The target was an MPN domain-containing protein from Rhodospirillales. Its binding site centred on a helix bearing both hydrophobic and charged side chains, flanked by loops and a short helix near the N-terminus.

Target sequence: MTAMGSGDWDRLFGGGEPLPPRIVLPGALAESIRAAARSAYPDEGCGLLVGQGERVTRVVPSRNVALRGRDRFEVDPRVRLDLMKALRGTPERLLGHWHSHPDAPAVPSATDLAQAYEPALLWLICGVSGTGEAALSAWKMVPEAGAFTPVPLVVEDVTRG

Starting minibinder, 63 residues: QRYYERLLRVLAEDPDYAEDAIAFLRETGVSPEELARLFIRVAGNEEQRRRLEEFAREYERQQ

Predicted complex (target, then binder):
Amino acid sequence: MTAMGSGDWDRLFGGGEPLPPRIVLPGALAESIRAAARSAYPDEGCGLLVGQGERVTRVVPSRNVALRGRDRFEVDPRVRLDLMKALRGTPERLLGHWHSHPDAPAVPSATDLAQAYEPALLWLICGVSGTGEAALSAWKMVPEAGAFTPVPLVVEDVTRG
Amino acid sequence: QRYYERLLRVLAEDPDYAEDAIAFLRETGVSPEELARLFIRVAGNEEQRRRLEEFAREYERQQ
Repeated sequence: MTAMGSGDWDRLFGGGEPLPPRIVLPGALAESIRAAARSAYPDEGCGLLVGQGERVTRVVPSRNVALRGRDRFEVDPRVRLDLMKALRGTPERLLGHWHSHPDAPAVPSATDLAQAYEPALLWLICGVSGTGEAALSAWKMVPEAGAFTPVPLVVEDVTRG
Repeated sequence: QRYYERLLRVLAEDPDYAEDAIAFLRETGVSPEELARLFIRVAGNEEQRRRLEEFAREYERQQ
């Protein structure tokens, strides 16, 4: 059973750390996600979220490389791997990813559940419409329940900083 | 299995990602056998084939 030694655990620490009980999203980053979701419309947009503690610190753009991108997403594996390499030795970690739901609510879909193979990651969902509405919500996969549960999300006002 | 093919294609082009790719794949639980079956499809030359074989051996060793 001892699959990991102390050094292995330290190397993977950022990837295996539990999500904080709530997520703080700076307003400027929230707007960058909304803008990316609008730009991808009517396809699903996506990207990666970097954080430290409970705070999202960066949003890393990614193409949606899914073949049928209107109702599913796949982050470009090169973007993912580049990010993992860049985060080594830093206090930041890969917190999760975001994707958008064109003309659908900001709640996990059956497709999202089927693709939730990394339960330690945050799922940030942006419901985006053709008129530019862009609602945000945060979720985590709970494997023993076979379902997503909400994660409290605090979106900071852009003017506060 | 299309996502793993994309990941293996990145590794075939640049083996510098190997440590990070192993960490990612371990979290997803994909088997070494599944990866071995896929690398033949993605290697475009002998150098890339060698890189993927080395990756598969390292991934299996760390299971």

Every structure and every judgment about binding here came from computation, with no experimental measurement behind it.

Initially, the binder's first helix lay against target Val65, Glu74, Pro77, Arg78 and Leu81. Binder Tyr17, in the following loop, met the central target helix, while the second helix reached target Met84, Lys85, Arg88, Tyr117 and Glu118. All mutations were made in the binder, each time on the parent sequence, meaning the best design up to that point.

The first variant, with glutamate in place of Asp16 and isoleucine in place of Tyr17, underperformed in silico. Asp16 had only grazed target Lys85, but Tyr17 had rested against target Arg78 and Leu81 and hydrogen-bonded to Asp82. Losing that ring may have mattered, although the variant could not be placed reliably.

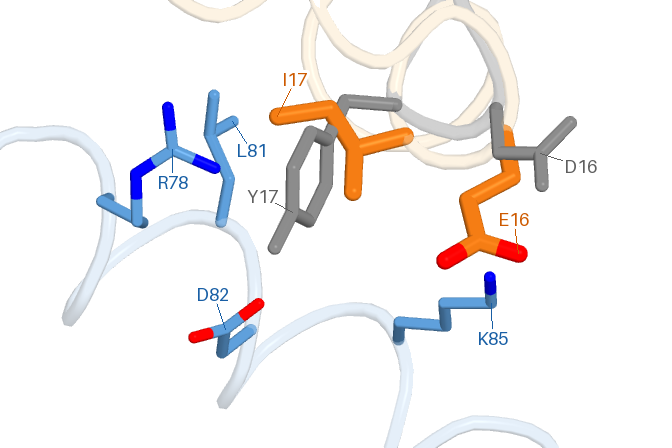
Isoleucine in place of Tyr17 and glutamate in place of Asp16, overlaid on the parent pose near target Arg78, Leu81, Asp82 and Lys85, with old side chains gray, new ones orange and target residues blue. Each close-up shows one of several predicted models, with close polar atoms joined by dashes; the text follows the consensus of the predictions, so the two can differ.

Methionine in place of Arg6, leucine in place of Tyr17, glutamate in place of Asp20 and leucine in place of Arg26 were together inferior by the score. Arg6 had formed a salt bridge with target Glu74 and a hydrogen bond to the Val65 backbone, neither of which a methionine side chain could supply. Without a dependable model, no single mutation could be blamed.

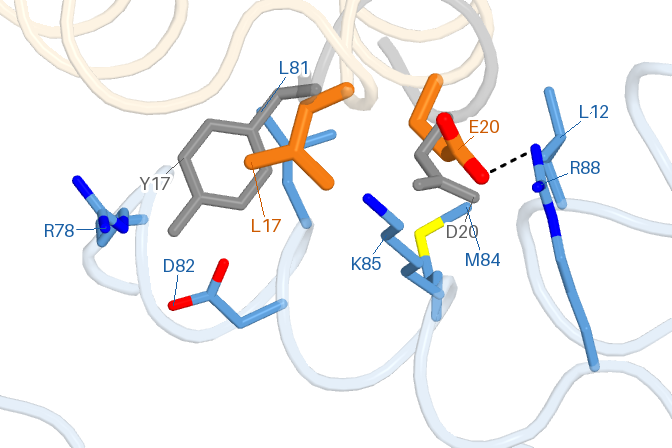
Glutamate in place of Asp20 and leucine in place of Tyr17, near target Leu81, Met84, Lys85 and Arg88.

Combining threonine in place of Val10, valine in place of Ala21 and arginine in place of Glu27 was expected to hurt. Val10 had touched target Arg78, Ala21 had brushed Leu81, and Glu27 had sat near the similarly charged Glu118. Reversing that charge looked chemically attractive, but the new contacts were uncertain.

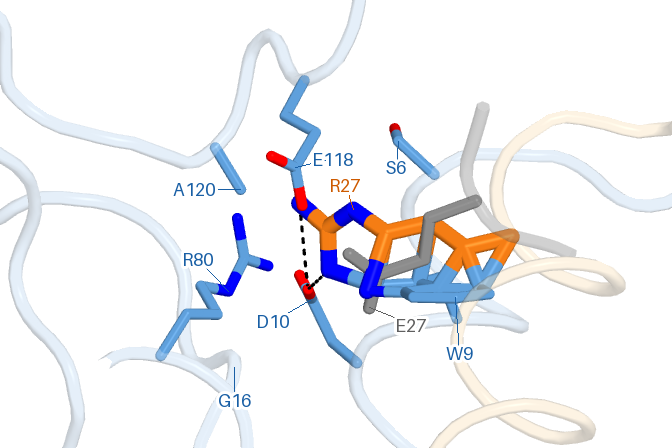
Arginine in place of Glu27, with target Trp9, Asp10, Arg80 and Glu118.

A variant carrying tyrosine in place of Glu19, glycine in place of Asp20, asparagine in place of Arg26 and lysine in place of Glu27 underperformed in silico. Its placement was unresolved. It removed both acids that had paired with target Arg88 and put flexible glycine into a helix, either a plausible cost.

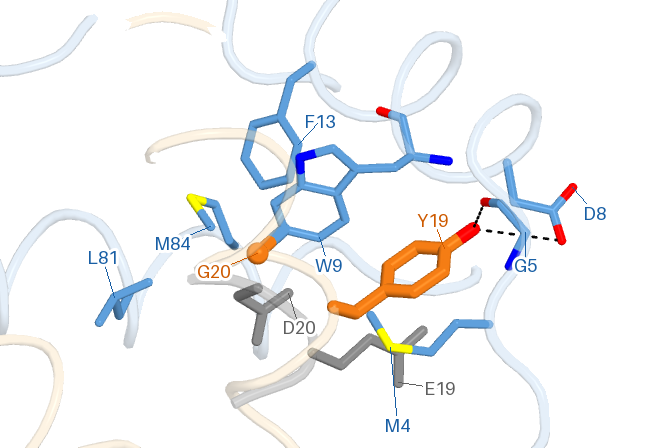
Tyrosine in place of Glu19 and glycine in place of Asp20, with target Trp9, Phe13, Leu81 and Met84.

With histidine in place of Val10, glutamine in place of Asp20 and isoleucine in place of Glu27, the binder was far inferior by the score. A larger polar ring may have fitted poorly beside target Arg78, and glutamine lacked the charge to pair with Arg88, but no trustworthy pose emerged to test either idea.

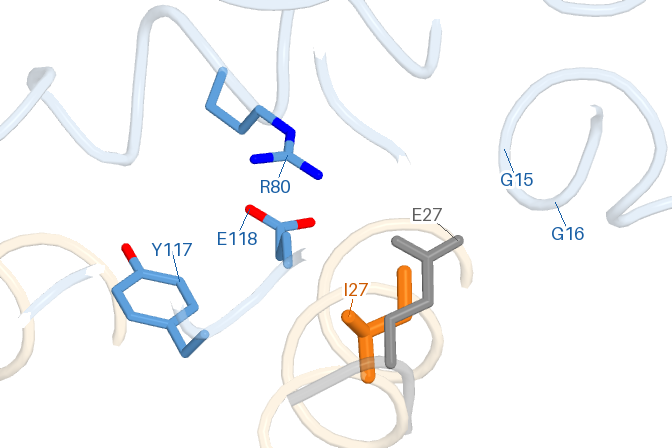
Isoleucine in place of Glu27, overlaid on the parent pose near target Arg80, Tyr117 and Glu118.

A variant with leucine in place of Tyr17, glutamate in place of Asp20, glutamate in place of Ala23 and alanine in place of Gln62 outperformed the starting design in silico and became the parent sequence. The binder shifted on the target. Leu17 gave up the hydrogen bond to target Asp82 and settled against Leu81 and Lys85. The longer Glu20 kept the bridge to target Arg88 while also reaching Leu81, and Glu23 gained target Met84. Ala62 made no lasting contact. New hydrogen bonds joined binder Tyr3 to the target Val75 backbone and the binder Asp16 backbone to target Lys85. Leu17 and Glu20 had already appeared in a losing variant, so the accompanying mutations evidently mattered.

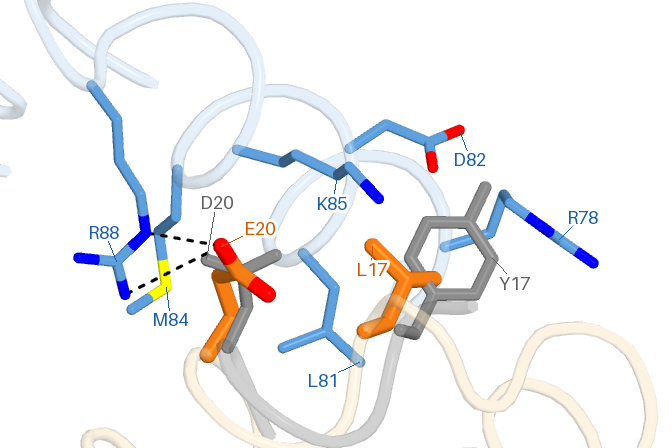
Glutamate in place of Asp20 and leucine in place of Tyr17, beside target Leu81, Asp82, Met84, Lys85 and Arg88.

Aspartate in place of Glu13, paired with tryptophan in place of Leu17, was expected to hurt greatly. The shorter acid might have missed the salt bridge to target Arg78, and the bulky indole might have crowded Leu81 and Lys85. The model was too uncertain to say.

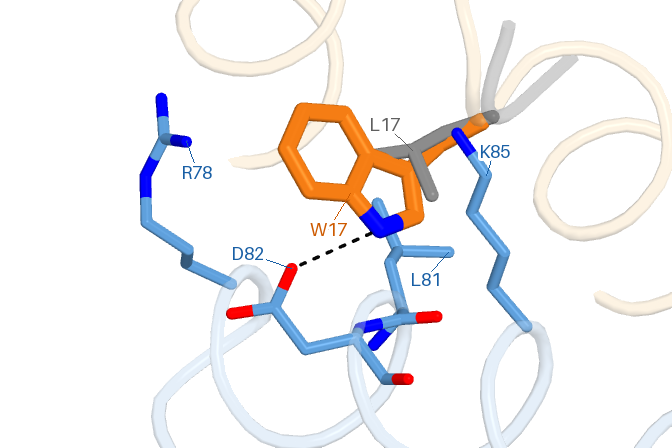
Tryptophan in place of Leu17, near target Arg78, Leu81, Asp82 and Lys85.

Serine in place of Asp16 and arginine in place of Glu27 proved superior by the score, and both were kept. Ser16 retained the backbone hydrogen bond to target Lys85 and added another through its side chain. Glu27 had faced two target acids, Asp10 and Glu118, whereas Arg27 formed a salt bridge with Glu118. Turning repulsion into attraction probably contributed, despite the nearby positive charge of target Arg80 and the loss of binder Glu13's bridge to target Arg78.

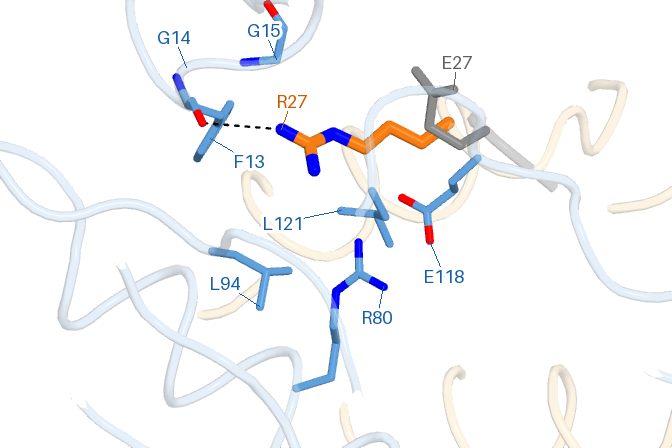
Arginine in place of Glu27, among target Phe13, Arg80, Glu118 and Leu121.

Next, methionine in place of Arg6, valine in place of Thr28 and alanine in place of Glu54 outperformed the parent sequence in silico and were carried forward. Arg6 had already lost its bridge to target Glu74, so replacing it perhaps cost little now. Met6 stayed against target Val65, and binder Arg2 took up the Glu74 pairing. Val28 offered target Tyr117 and Glu118 a less polar surface of similar shape, while Ala54 lay outside the interface.

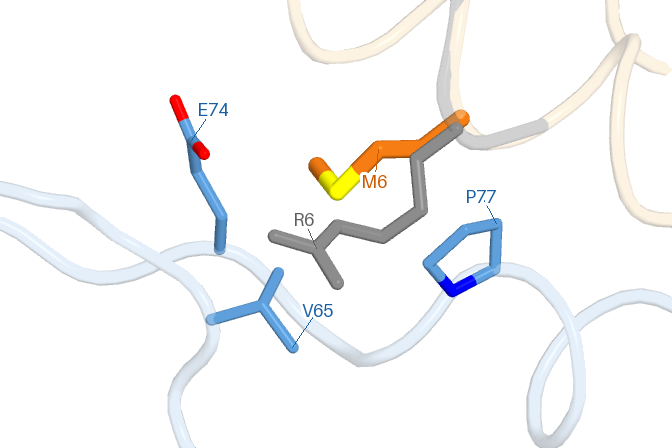
Methionine in place of Arg6, beside target Val65, Glu74 and Pro77.

Threonine in place of Val10, phenylalanine in place of Arg26 and leucine in place of Phe55 gave a variant far inferior by the score. Thr10 still met target Arg78, Phe26 only skimmed target Asp10, and position 55 had no stable partner on the target before or after. These contacts did not explain so large a drop.

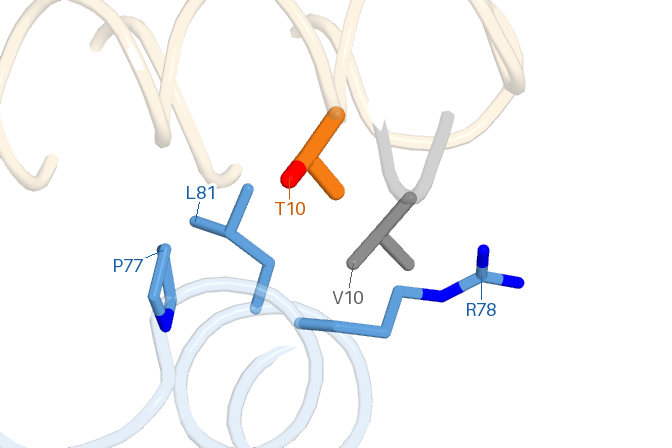
Threonine in place of Val10, near target Pro77, Arg78 and Leu81.

Lysine in place of Arg2 together with isoleucine in place of Leu7 was expected to hurt. Ile7 preserved the packing against target Pro77 and Leu81. Lys2, however, lost the bridge to target Glu74 and the hydrogen bond to the Val65 backbone, suggesting that positive charge alone could not replace arginine's reach and geometry.

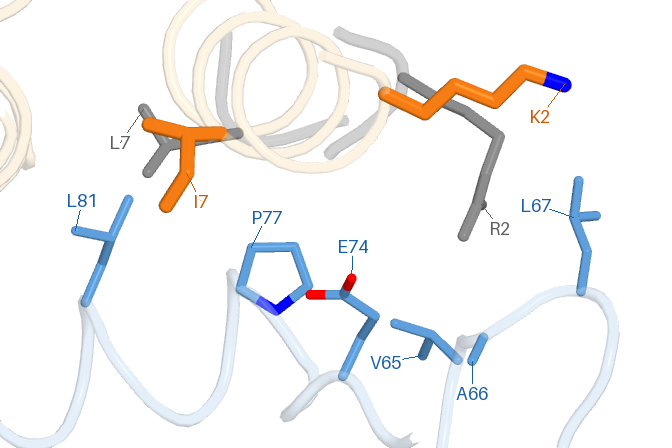
Isoleucine in place of Leu7 and lysine in place of Arg2, with target Val65, Leu67, Glu74, Pro77 and Leu81.

The variant with glutamate in place of Arg2, histidine in place of Glu19 and glutamine in place of Glu23 underperformed in silico. Positions 2 and 19 lost their salt bridges to target Glu74 and Arg88, respectively, a likely cost. Position 23 traded target Met84 for Phe13.

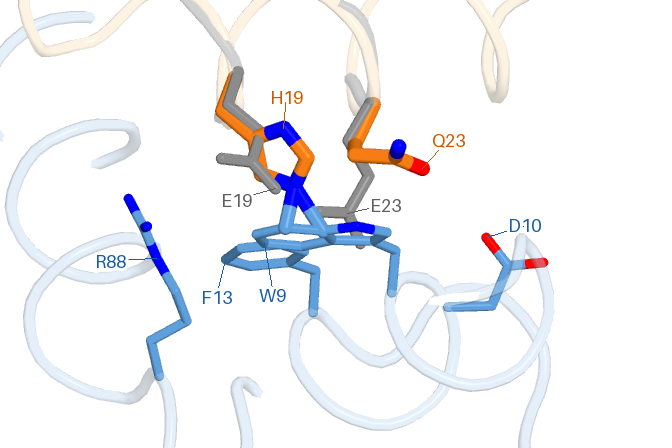
Glutamine in place of Glu23 and histidine in place of Glu19, with the parent overlaid on the new pose near target Trp9, Phe13 and Arg88.

Leucine in place of Met6, along with isoleucine in place of each of Val10, Leu17 and Arg27, was expected to hurt severely. Ile27 touched target Glu118 but could not pair with its charge, Ile17 lost target Lys85, and Leu6 made only glancing contact. Ile10 gained target Pro77, apparently too little to compensate.

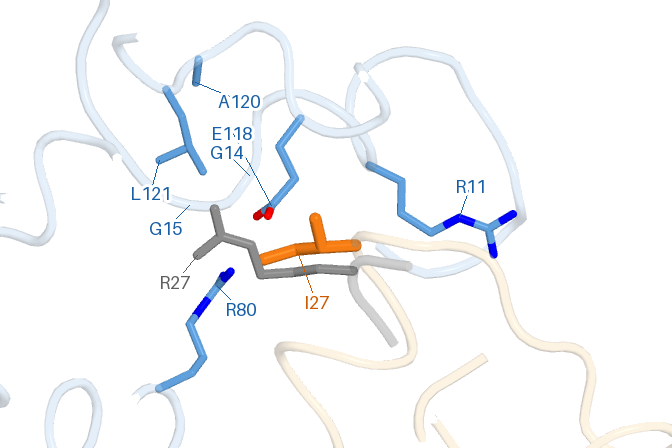
Isoleucine in place of Arg27, near target Arg80, Glu118 and Leu121.

With glutamate in place of Asp14, tryptophan in place of Ser16 and glycine in place of Val28, the design was inferior by the score. Glu14 kept the bridge to target Arg78. Trp16 exchanged a side-chain hydrogen bond to target Lys85 for packing, and Gly28 left target Tyr117 and Glu118 behind. These losses may have outweighed new contacts with target Trp9.

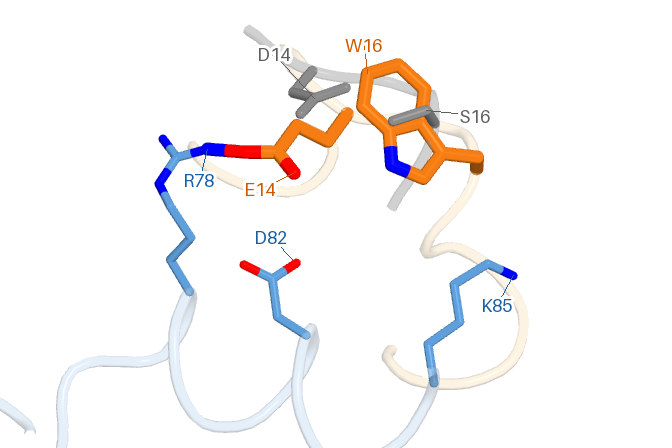
Glutamate in place of Asp14 and tryptophan in place of Ser16, beside target Arg78, Asp82 and Lys85.

Valine in place of Leu7, phenylalanine in place of Leu11 and leucine in place of Phe55 were jointly expected to help, and entered the parent sequence. Val7 still met target Pro77 and Leu81, while the other two made no sustained target contact. Binder Tyr3, Tyr4 and Val10 gained packing against target Val75, Tyr117 and Pro77, respectively, so repacking within the binder may have adjusted its first helix.

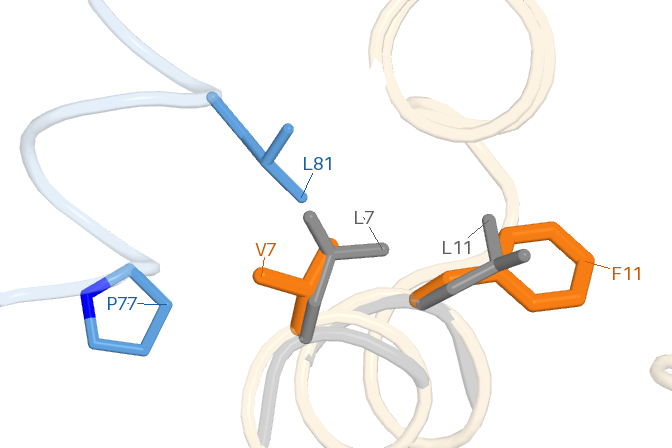
Valine in place of Leu7 and phenylalanine in place of Leu11, with the parent overlaid on the new pose near target Pro77 and Leu81.

A variant with threonine in place of Val10, arginine in place of Gly44 and arginine in place of Glu60 was about level by the score and was not adopted. Thr10 kept target Arg78 and Leu81 but lost Pro77, and neither arginine engaged the target. Threonine thus seemed tolerable here, a caution against blaming it alone for earlier losses.

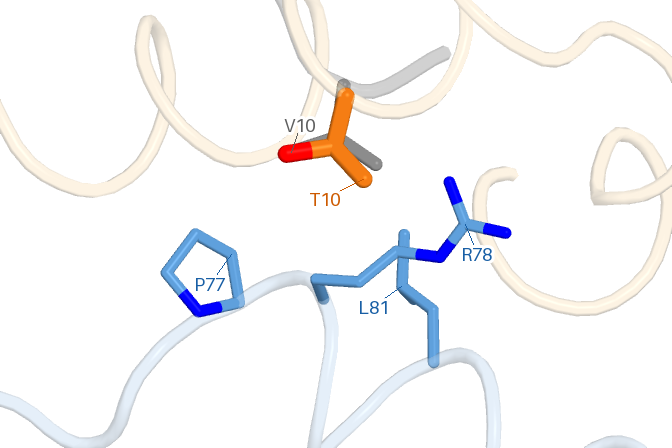
Threonine in place of Val10, with target Pro77, Arg78 and Leu81.

The best design overall was therefore the variant that introduced Val7, Phe11 and Leu55. It also inherited Met6, Ser16, Leu17, Glu20, Glu23, Arg27, Val28, Ala54 and Ala62. It was far superior to the start by the score, and its interface was predicted with confidence.

Final sequence: QRYYEMVLRVFAEDPSLAEEAIEFLRRVGVSPEELARLFIRVAGNEEQRRRLEALAREYERAQ

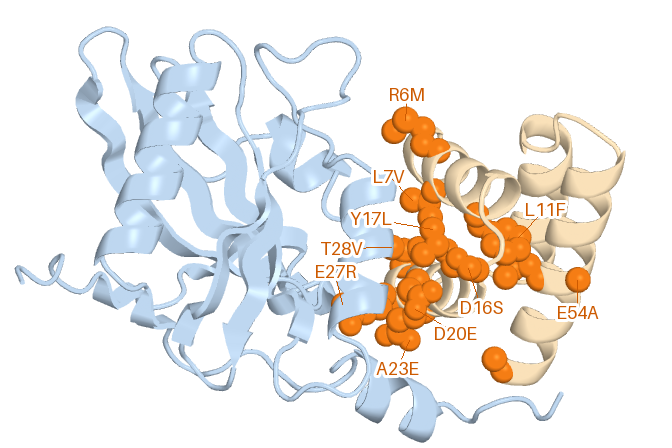
The final complex, with the target pale blue, the binder pale orange and side chains that differ from the start as orange spheres.

Because mutations always came in groups, the lessons for single positions remained inferences. The predictions favored modest hydrophobic side chains at binder positions 7, 10 and 17, covering target Pro77, Arg78 and Leu81, with methionine at 6 alongside and Tyr3 hydrogen-bonding to the target Val75 backbone. Around this patch they favored complementary polar groups: an acid at 14 for target Arg78, glutamates at 19 and 20 for Arg88, serine at 16 for Lys85, and arginine at 27 for Glu118. Arginine at 2 near target Leu67 and Glu74, glutamate at 23 against Phe13 and Met84, and valine at 28 against Tyr117 lined the edges. The predictions disfavored combinations that removed the charged partners, put tryptophan or isoleucine at 17, or introduced glycine into the binder's second helix.